The target was a bacterial transcriptional regulator, or possibly one domain of it. Its binding site lay across helices and adjoining loops, where hydrophobic side chains sat among charged and polar ones.

Target sequence: MGTFNNSIQEKIEKLQKTVDTLLHMGENMDCICVDDLSLLNKEIHEQINDLYPYHGKTAEQEAALCLSLLMGYSVSMYANSEDEAKKKTVLRRSQMILKNQLPSPLKIQLHTIYDKLLS

Starting binder, a nanobody (VHH): QVQLQESGGGSVQAGGSLTLSCAASGYTNSIFIMGWFRQAPGKENEGVAAINTILGSTTYADSVKGRFTISRDNAKDTVYLRMNSLKPEDTAIYYCASKQLGSLNRAGYRYWGQGTQVTVSS

In silico complex, binder last:
């Protein structure tokens, strides 16, 4: 994995997992606890901000970063002007990196979330 | 704005198999999760399986783990529920449902199909 350190990769995986947990809530039709939803949303916001300052040194690393960040923004309840500007920046980074050669699963995943957030 | 249409339901004997399909149409780009739910006579609606349209991750109810498989056709807005080793307690109306961007603060499944009957006889 090139020069991408394990700490950044762990943060990417953590953010994706937290977002996936939130997205799968309510599948048993039980009432979703508002406190649990609020806690997950706060955790996602913190994980986004922790990861946002980093850039990948390869196209693959940058694509993985952008994927995790866009997934976080897709579910975030934080919509102030600063967060919207950051989201737009990551969308631009994603558009740029999608022009590169990427492993098929990663390219499909990033293109999918990118398209969903543009619509 | 999203329409969901189930197909593939029917009657089978215990131990049999069925595959359900759910075709999504309309504003499908807004769909983040597609799931299967079921309601047996006299019981509450329960989640069966769900799939994340971006990551491909899946979840299953404990009662169907190892027997049911949810999958998605990447080229089409269609999900499948392959049901093996069917038991009489799997008898229910099965519903396809979708979770959209912006409806994540509660149960989140905004659009539902009309349902397809699965009957498993001893």
């Amino acid at each position: 994995m090139g020069t991408f350190n394990n700490s950044i990769q762990e943060k990417i995986e953590k953010l994706q997992k937290t977002v996936d947990t939130l997205l799968h809530m309510g599948e048993n039709m039980d009432c979703i606890c508002v406190d649990d939803l609020s806690l997950l949303n706060k955790e996602i916001h913190e994980q986004i901000n922790d990861l946002y300052p980093y850039h990948g040194k390869t196209a693959e690393q940058e694509a993985a970063l952008c994927l995790s960040l866009l997934m976080g923004y897709s579910v975030s309840m934080y919509a102030n002007s600063e967060d919207e500007a950051k989201k737009k920046t990551v969308l631009r980074r994603s558009q740029m990196i999608l022009k590169n050669q990427l492993p098929s699963p990663l390219k499909i995943q990033l293109h999918t979330i990118y398209d969903k957030l543009l619509s | 704005q999203v329409q969901l249409q189930e197909s593939g339901g029917g009657s089978v004997q215990a131990g049999g198999s069925l595959t359900l399909s759910c075709a999504a149409s309309g504003y499908t780009n807004s769909i983040f999760i597609m799931g299967w739910f079921r309601q047996a006579p006299g019981k509450e609606n329960e989640g069966v399986a769900a799939i994340n349209t971006i990551l491909g991750s899946t979840t299953y109810a404990d009662s169907v783990k190892g027997r049911f498989t949810i999958s998605r056709d990447n080229a089409k807005d269609t999900v499948y529920l392959r049901m093996n080793s069917l038991k009489p307690e799997d008898t229910a109306i099965y519903y396809c449902a979708s979770k959209q961007l912006g409806s994540l603060n509660r149960a989140g499944y905004r659009y539902w199909g009309q349902g397809t009957q699965v009957t498993v006889s001893s």

All structures and effects on binding were computed, not measured. Numbering ran sequentially along each chain, not by an antibody scheme.

In the starting model, the binder's CDR1 loop reached target L23 and K116, CDR2 covered target D20, H24 and I113, and CDR3 lay near target L22 and V75. Framework residues F37 and W112 met target M29. Each mutant was made from and compared with the reference, the best design up to that point, initially the starting nanobody.

Adding L55Y+N105K+R106I to the binder was predicted to make binding much weaker. In the reference, CDR2 residue L55 rested against target Q16, D20 and M71, while N105 and R106 in CDR3 only grazed target L37 and I32, respectively. The mutant could not be placed reliably. Tyrosine may have been too bulky for the leucine's space, although its effect was not isolated.

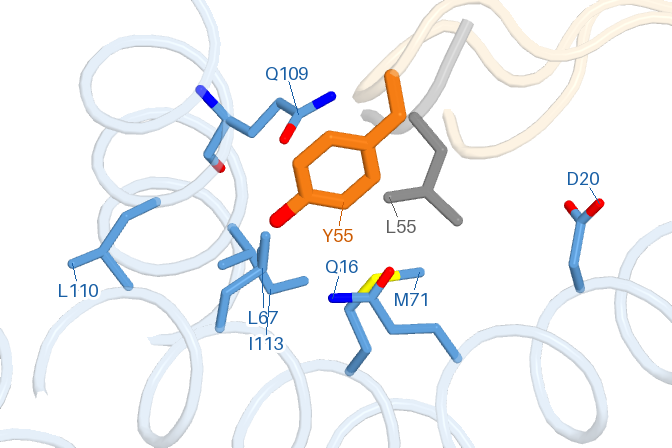
L55Y laid onto the reference pose near target Q16, D20 and M71, with the old side chain gray, the new one orange and target residues blue. In every panel, a dashed line is a polar contact in that particular model; the text counts only contacts that most of the models share.

For T28L+N29G+A50G, the call was that predicted binding fell sharply. CDR1 residue N29 had hydrogen-bonded to target S119 and the D115 backbone, and through its own backbone to K116. Binder T28 was peripheral, and A50 in CDR2 lay against target E27. No dependable pose emerged, plausibly because the glycines removed contacting side chains and loosened the backbone.

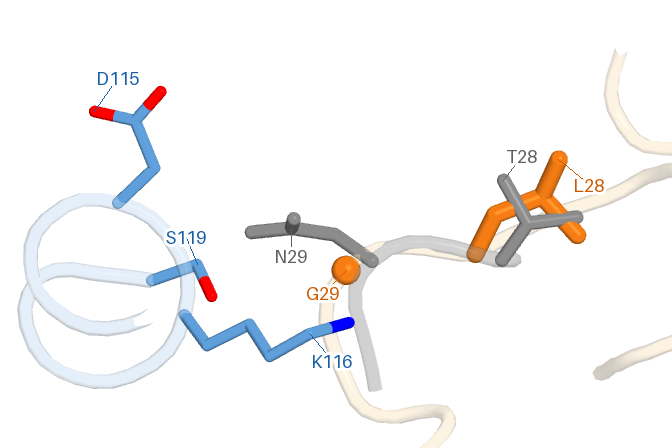
N29G and T28L on the reference pose, beside target D115, K116 and S119.

When I54D+N105P was modeled, the complex was strongly destabilized. CDR2 residue I54 had nestled among target Q109, I113 and K116, a setting where burying aspartate's charge would probably be costly. Proline might also have distorted CDR3, but the mutant's position was too uncertain to check either explanation.

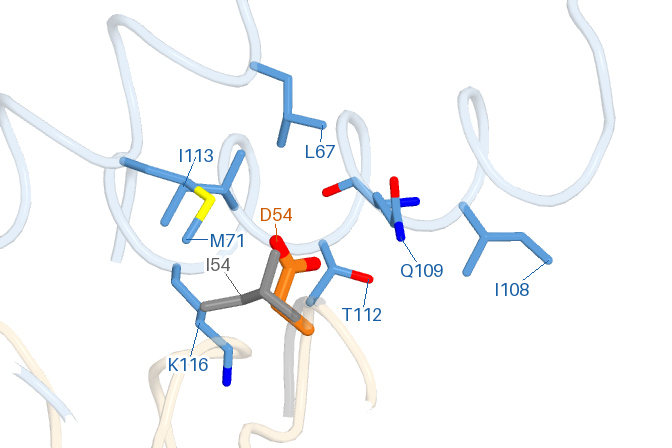
I54D on the reference pose, among target Q109, I113 and K116.

The takeaway for T53E+L104F+Y109T was that predicted binding deteriorated severely. In CDR3, L104 had contacted target L22 and V75, and Y109 had leaned on target E27; T53 in CDR2 only skimmed target T112 and K116. No reliable complex was obtained. Crowding by phenylalanine, loss of the tyrosine ring or the added charge could each have contributed.

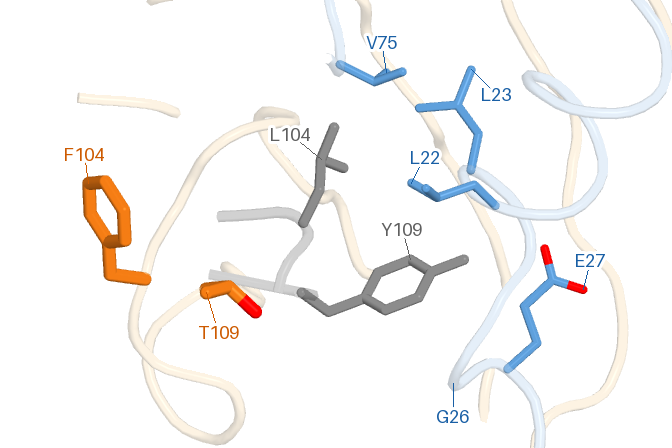
L104F and Y109T overlaid on the reference near target L22, E27 and V75.

Introducing F32P+L101Y+Y109D was expected to weaken binding greatly. The ring of CDR1 residue F32 had bridged target L23, S74, I113 and K116, and L101 in CDR3 also met S74. The new contacts were unresolved, but proline was unlikely to fill the ring's space, and aspartate at binder position 109 may have repelled target E27.

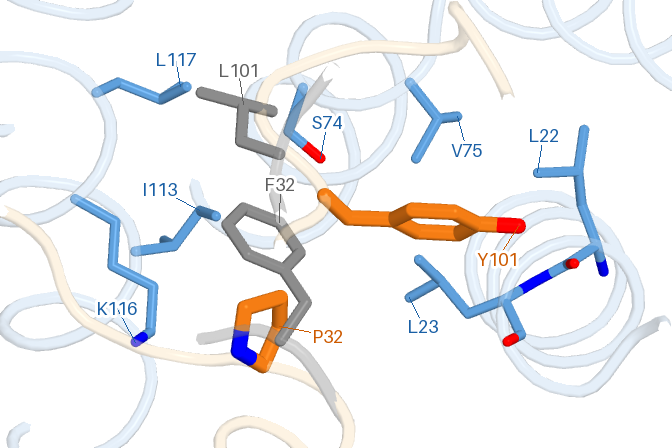
F32P and L101Y on the reference pose, with target L23, S74, I113 and K116.

The call for Y27W+S57D was a steep drop in computed binding. Y27 in CDR1 had only brushed target S119, whereas S57 in CDR2 hydrogen-bonded to target D20 and H24. The mutant had no trustworthy pose. Replacing a neutral hydroxyl with a carboxylate beside acidic D20 was a likely cause, though a cost from tryptophan could not be excluded.

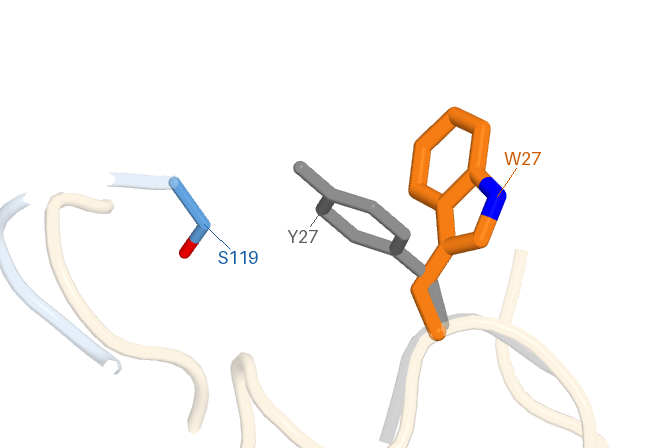
Y27W overlaid on the reference beside target S119.

Modeling T53P+L104T+Y109F left the complex far less stable, with no well-defined arrangement. Threonine would have offered a shorter, more polar surface to target L22 and V75, and proline may have strained CDR2 next to binder I54. Phenylalanine kept the ring that had met target E27 but lacked its hydroxyl. These effects were not separable.

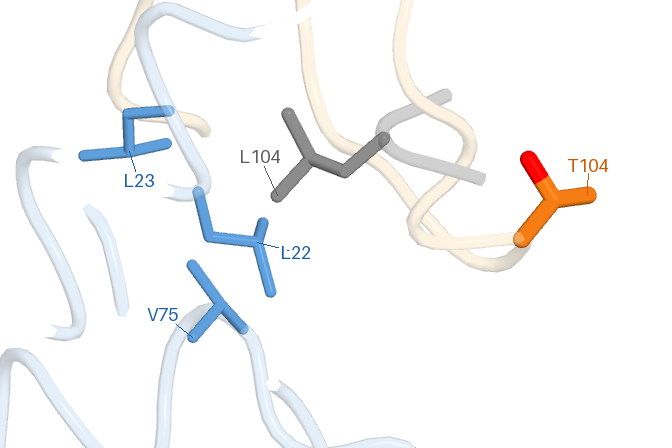
L104T on the reference pose, facing target L22, L23 and V75.

With N29T+L101Y+A107L, predicted binding deteriorated greatly. Threonine may have lacked the reach of binder N29 toward target D115 and S119. The other substitutions enlarged CDR3 where L101 had met target S74 and A107 had lightly touched target M25 and I32. Crowding was plausible, but no reliable pose was available to show it.

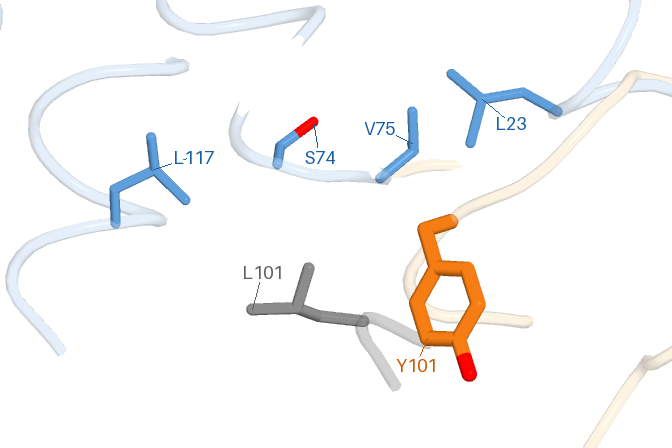
L101Y overlaid on the reference near target L23, S74 and V75.

Adding F32D+I33N+A50P was predicted to make binding far weaker. Binder F32 and I33 had together covered target L23, with I33 also meeting H24. Charged and polar replacements probably erased this hydrophobic CDR1 patch, while proline may have disturbed the strand facing target E27. The mutant's placement remained uncertain.

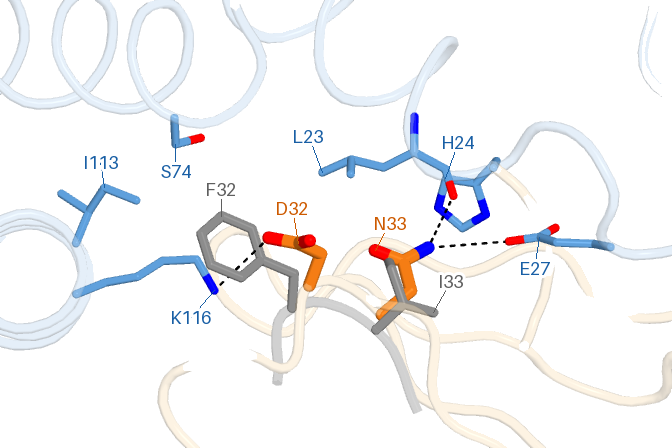
F32D and I33N with target L23, H24, S74 and K116.

For I31Y+L55H, the computed call was that binding was down substantially, and no dependable pose was found. CDR1 residue I31 had hydrogen-bonded to target K116 through its backbone, which tyrosine could in principle also do. Histidine, more polar than leucine, may have suited the surface around target M71 poorly, but either substitution could have been responsible.

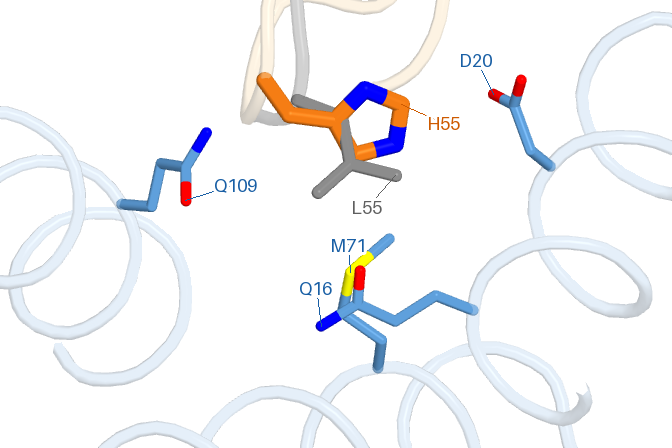
L55H on the reference pose, near target Q16, D20 and M71.

When T53V+L104V was modeled, the complex was stabilized. Binder V53 stayed at the margin of target T112 and K116, as threonine had. V104 retained target L22 and V75 and added L23, and binder N105 gained contact with target M77. A compact, fully nonpolar side chain may have let CDR3 settle more closely, though neither substitution was tested alone. Both were carried into the new reference.

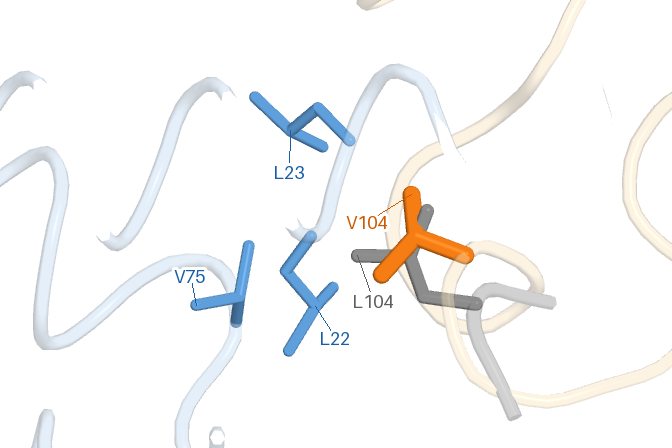
L104V with target L22, L23 and V75.

The takeaway for I33T+Y109N was a large loss of predicted binding. In the updated reference, binder I33 lay on target L23, and Y109 both rested against and hydrogen-bonded to target E27. The mutant could not be positioned with confidence. Threonine probably covered L23 less well, and asparagine may have been too short to reach E27.

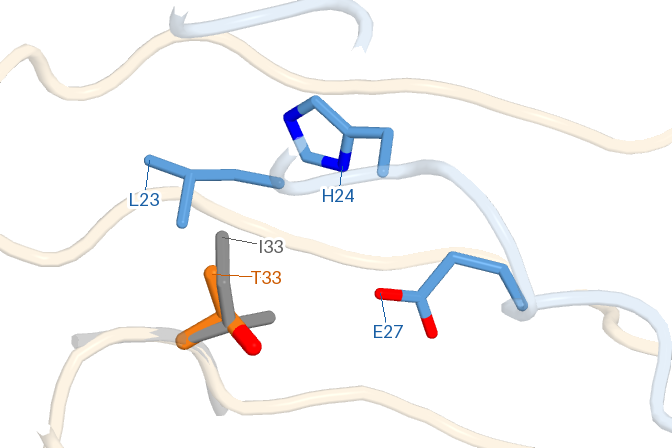
I33T with target L23, H24 and E27.

Adding S57T+V104Y+A107G was predicted to make binding tighter. Binder T57 kept the hydrogen bonds to target D20 and H24 and added packing against D20, consistent with a retained hydroxyl and an extra methyl group. Residue 104 left target L22, L23 and V75 for I32 and L37, nonpolar partners suited to a tyrosine ring. Where A107 had made no steady contact, G107 skimmed target M25, G26, M29, D30 and I32, perhaps because glycine allowed a closer approach.

Elsewhere, binder L101 shifted from target S74 to V75, F32 lost target I113, and N105 lost target M77. The changes suggested a repositioned CDR3, with no single substitution clearly responsible. All three joined the reference, which retained T53V.

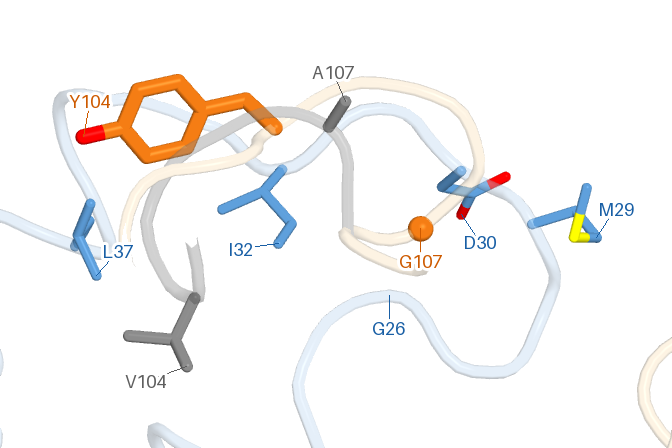
V104Y and A107G near target M29, D30, I32 and L37, with the old binder laid onto the new pose.

The call for I31W+A50S+Y104M was that predicted binding fell steeply. Binder W31 lost the backbone hydrogen bond to target K116, and S50 only grazed target H24 and E27. Binder N29 lost its bond to the target D115 backbone, and T57 lost its bond to H24 and its packing on D20. M104 kept target I32 and L37 and added a backbone hydrogen bond with I32, while binder I54 gained target T112. The CDR1 and CDR2 losses apparently outweighed these gains.

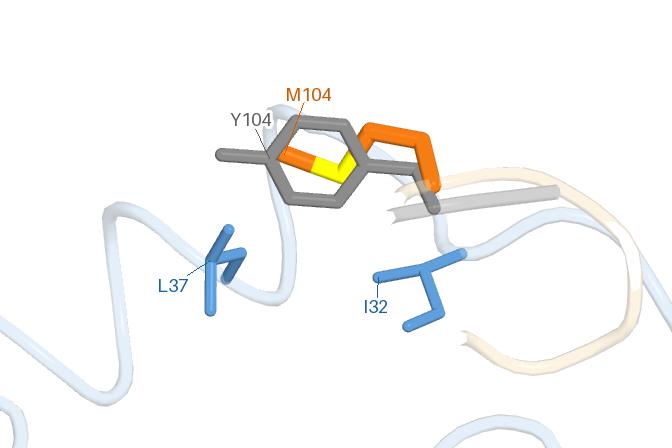
Y104M with target I32 and L37.

When I31Y+Y104V was modeled, the complex was destabilized. Binder Y31 preserved the backbone bond to target K116. V104 contacted target C31 and I32 but not L37, and new backbone hydrogen bonds joined it to I32 and binder G107 to target D30. However, binder N29 lost its bond to target D115, and Y109 its packing on target E27. Valine had been part of an earlier improvement, so its value may have depended on the surrounding loop, or I31Y may have carried the cost.

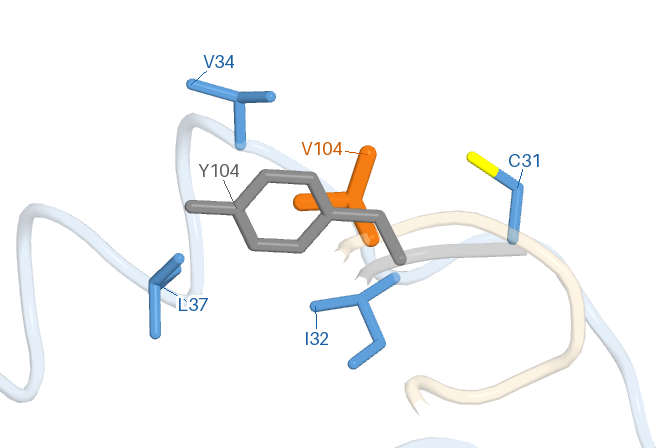
Y104V with target C31, I32, V34 and L37.

For F32Y+I54N, the takeaway was that expected binding deteriorated severely. In the reference, binder F32 met target L23, S74 and K116, and I54 met target M71, Q109, I113 and K116. No reliable pose resulted. Both substitutions brought polar groups to largely nonpolar contacts, where they may have lacked hydrogen-bond partners.

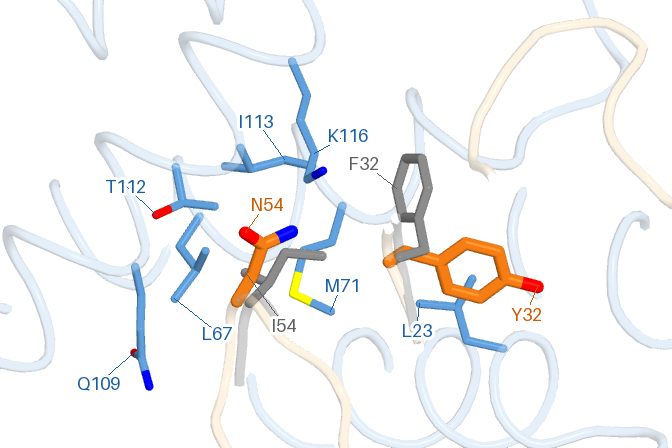
I54N and F32Y on the reference pose, among target L23, M71, I113 and K116.

The best design overall carried T53V+S57T+L104Y+A107G relative to the start. It was predicted to bind far better than the starting nanobody, with a confidently modeled interface.

Final sequence: QVQLQESGGGSVQAGGSLTLSCAASGYTNSIFIMGWFRQAPGKENEGVAAINVILGTTTYADSVKGRFTISRDNAKDTVYLRMNSLKPEDTAIYYCASKQLGSYNRGGYRYWGQGTQVTVSS

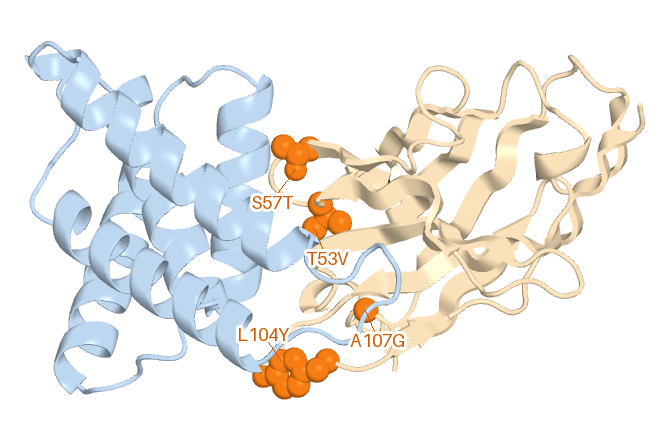
The whole final complex, with the target pale blue, the binder pale orange and side chains that differ from the start as orange spheres.

Taken together, the predictions favored a binder with hydrophobic F32, I33, I54 and L55 covering target L23, M71, I113 and K116. Hydrogen bonds surrounded this core: binder N29 and the I31 backbone engaged the target's D115–K116 segment, N52 and a hydroxyl at 57 served the D20–H24 face, T59 and Y109 met target E27, and K99 reached the target backbone at L23 and M25. Framework aromatics F37 and W112 covered target M29. The favored combination also placed valine at binder position 53, threonine at 57, glycine at 107 beside the target loop, and tyrosine at 104 against target I32 and L37.

The predictions disfavored mutants with more polar residues in the hydrophobic core, acids facing target D20 or E27, prolines in the binding loops, bulky aromatics at binder position 31 or 101, or replacements of N29, A50 or Y109. Because every mutant combined substitutions, these preferences applied most firmly to the combinations tested.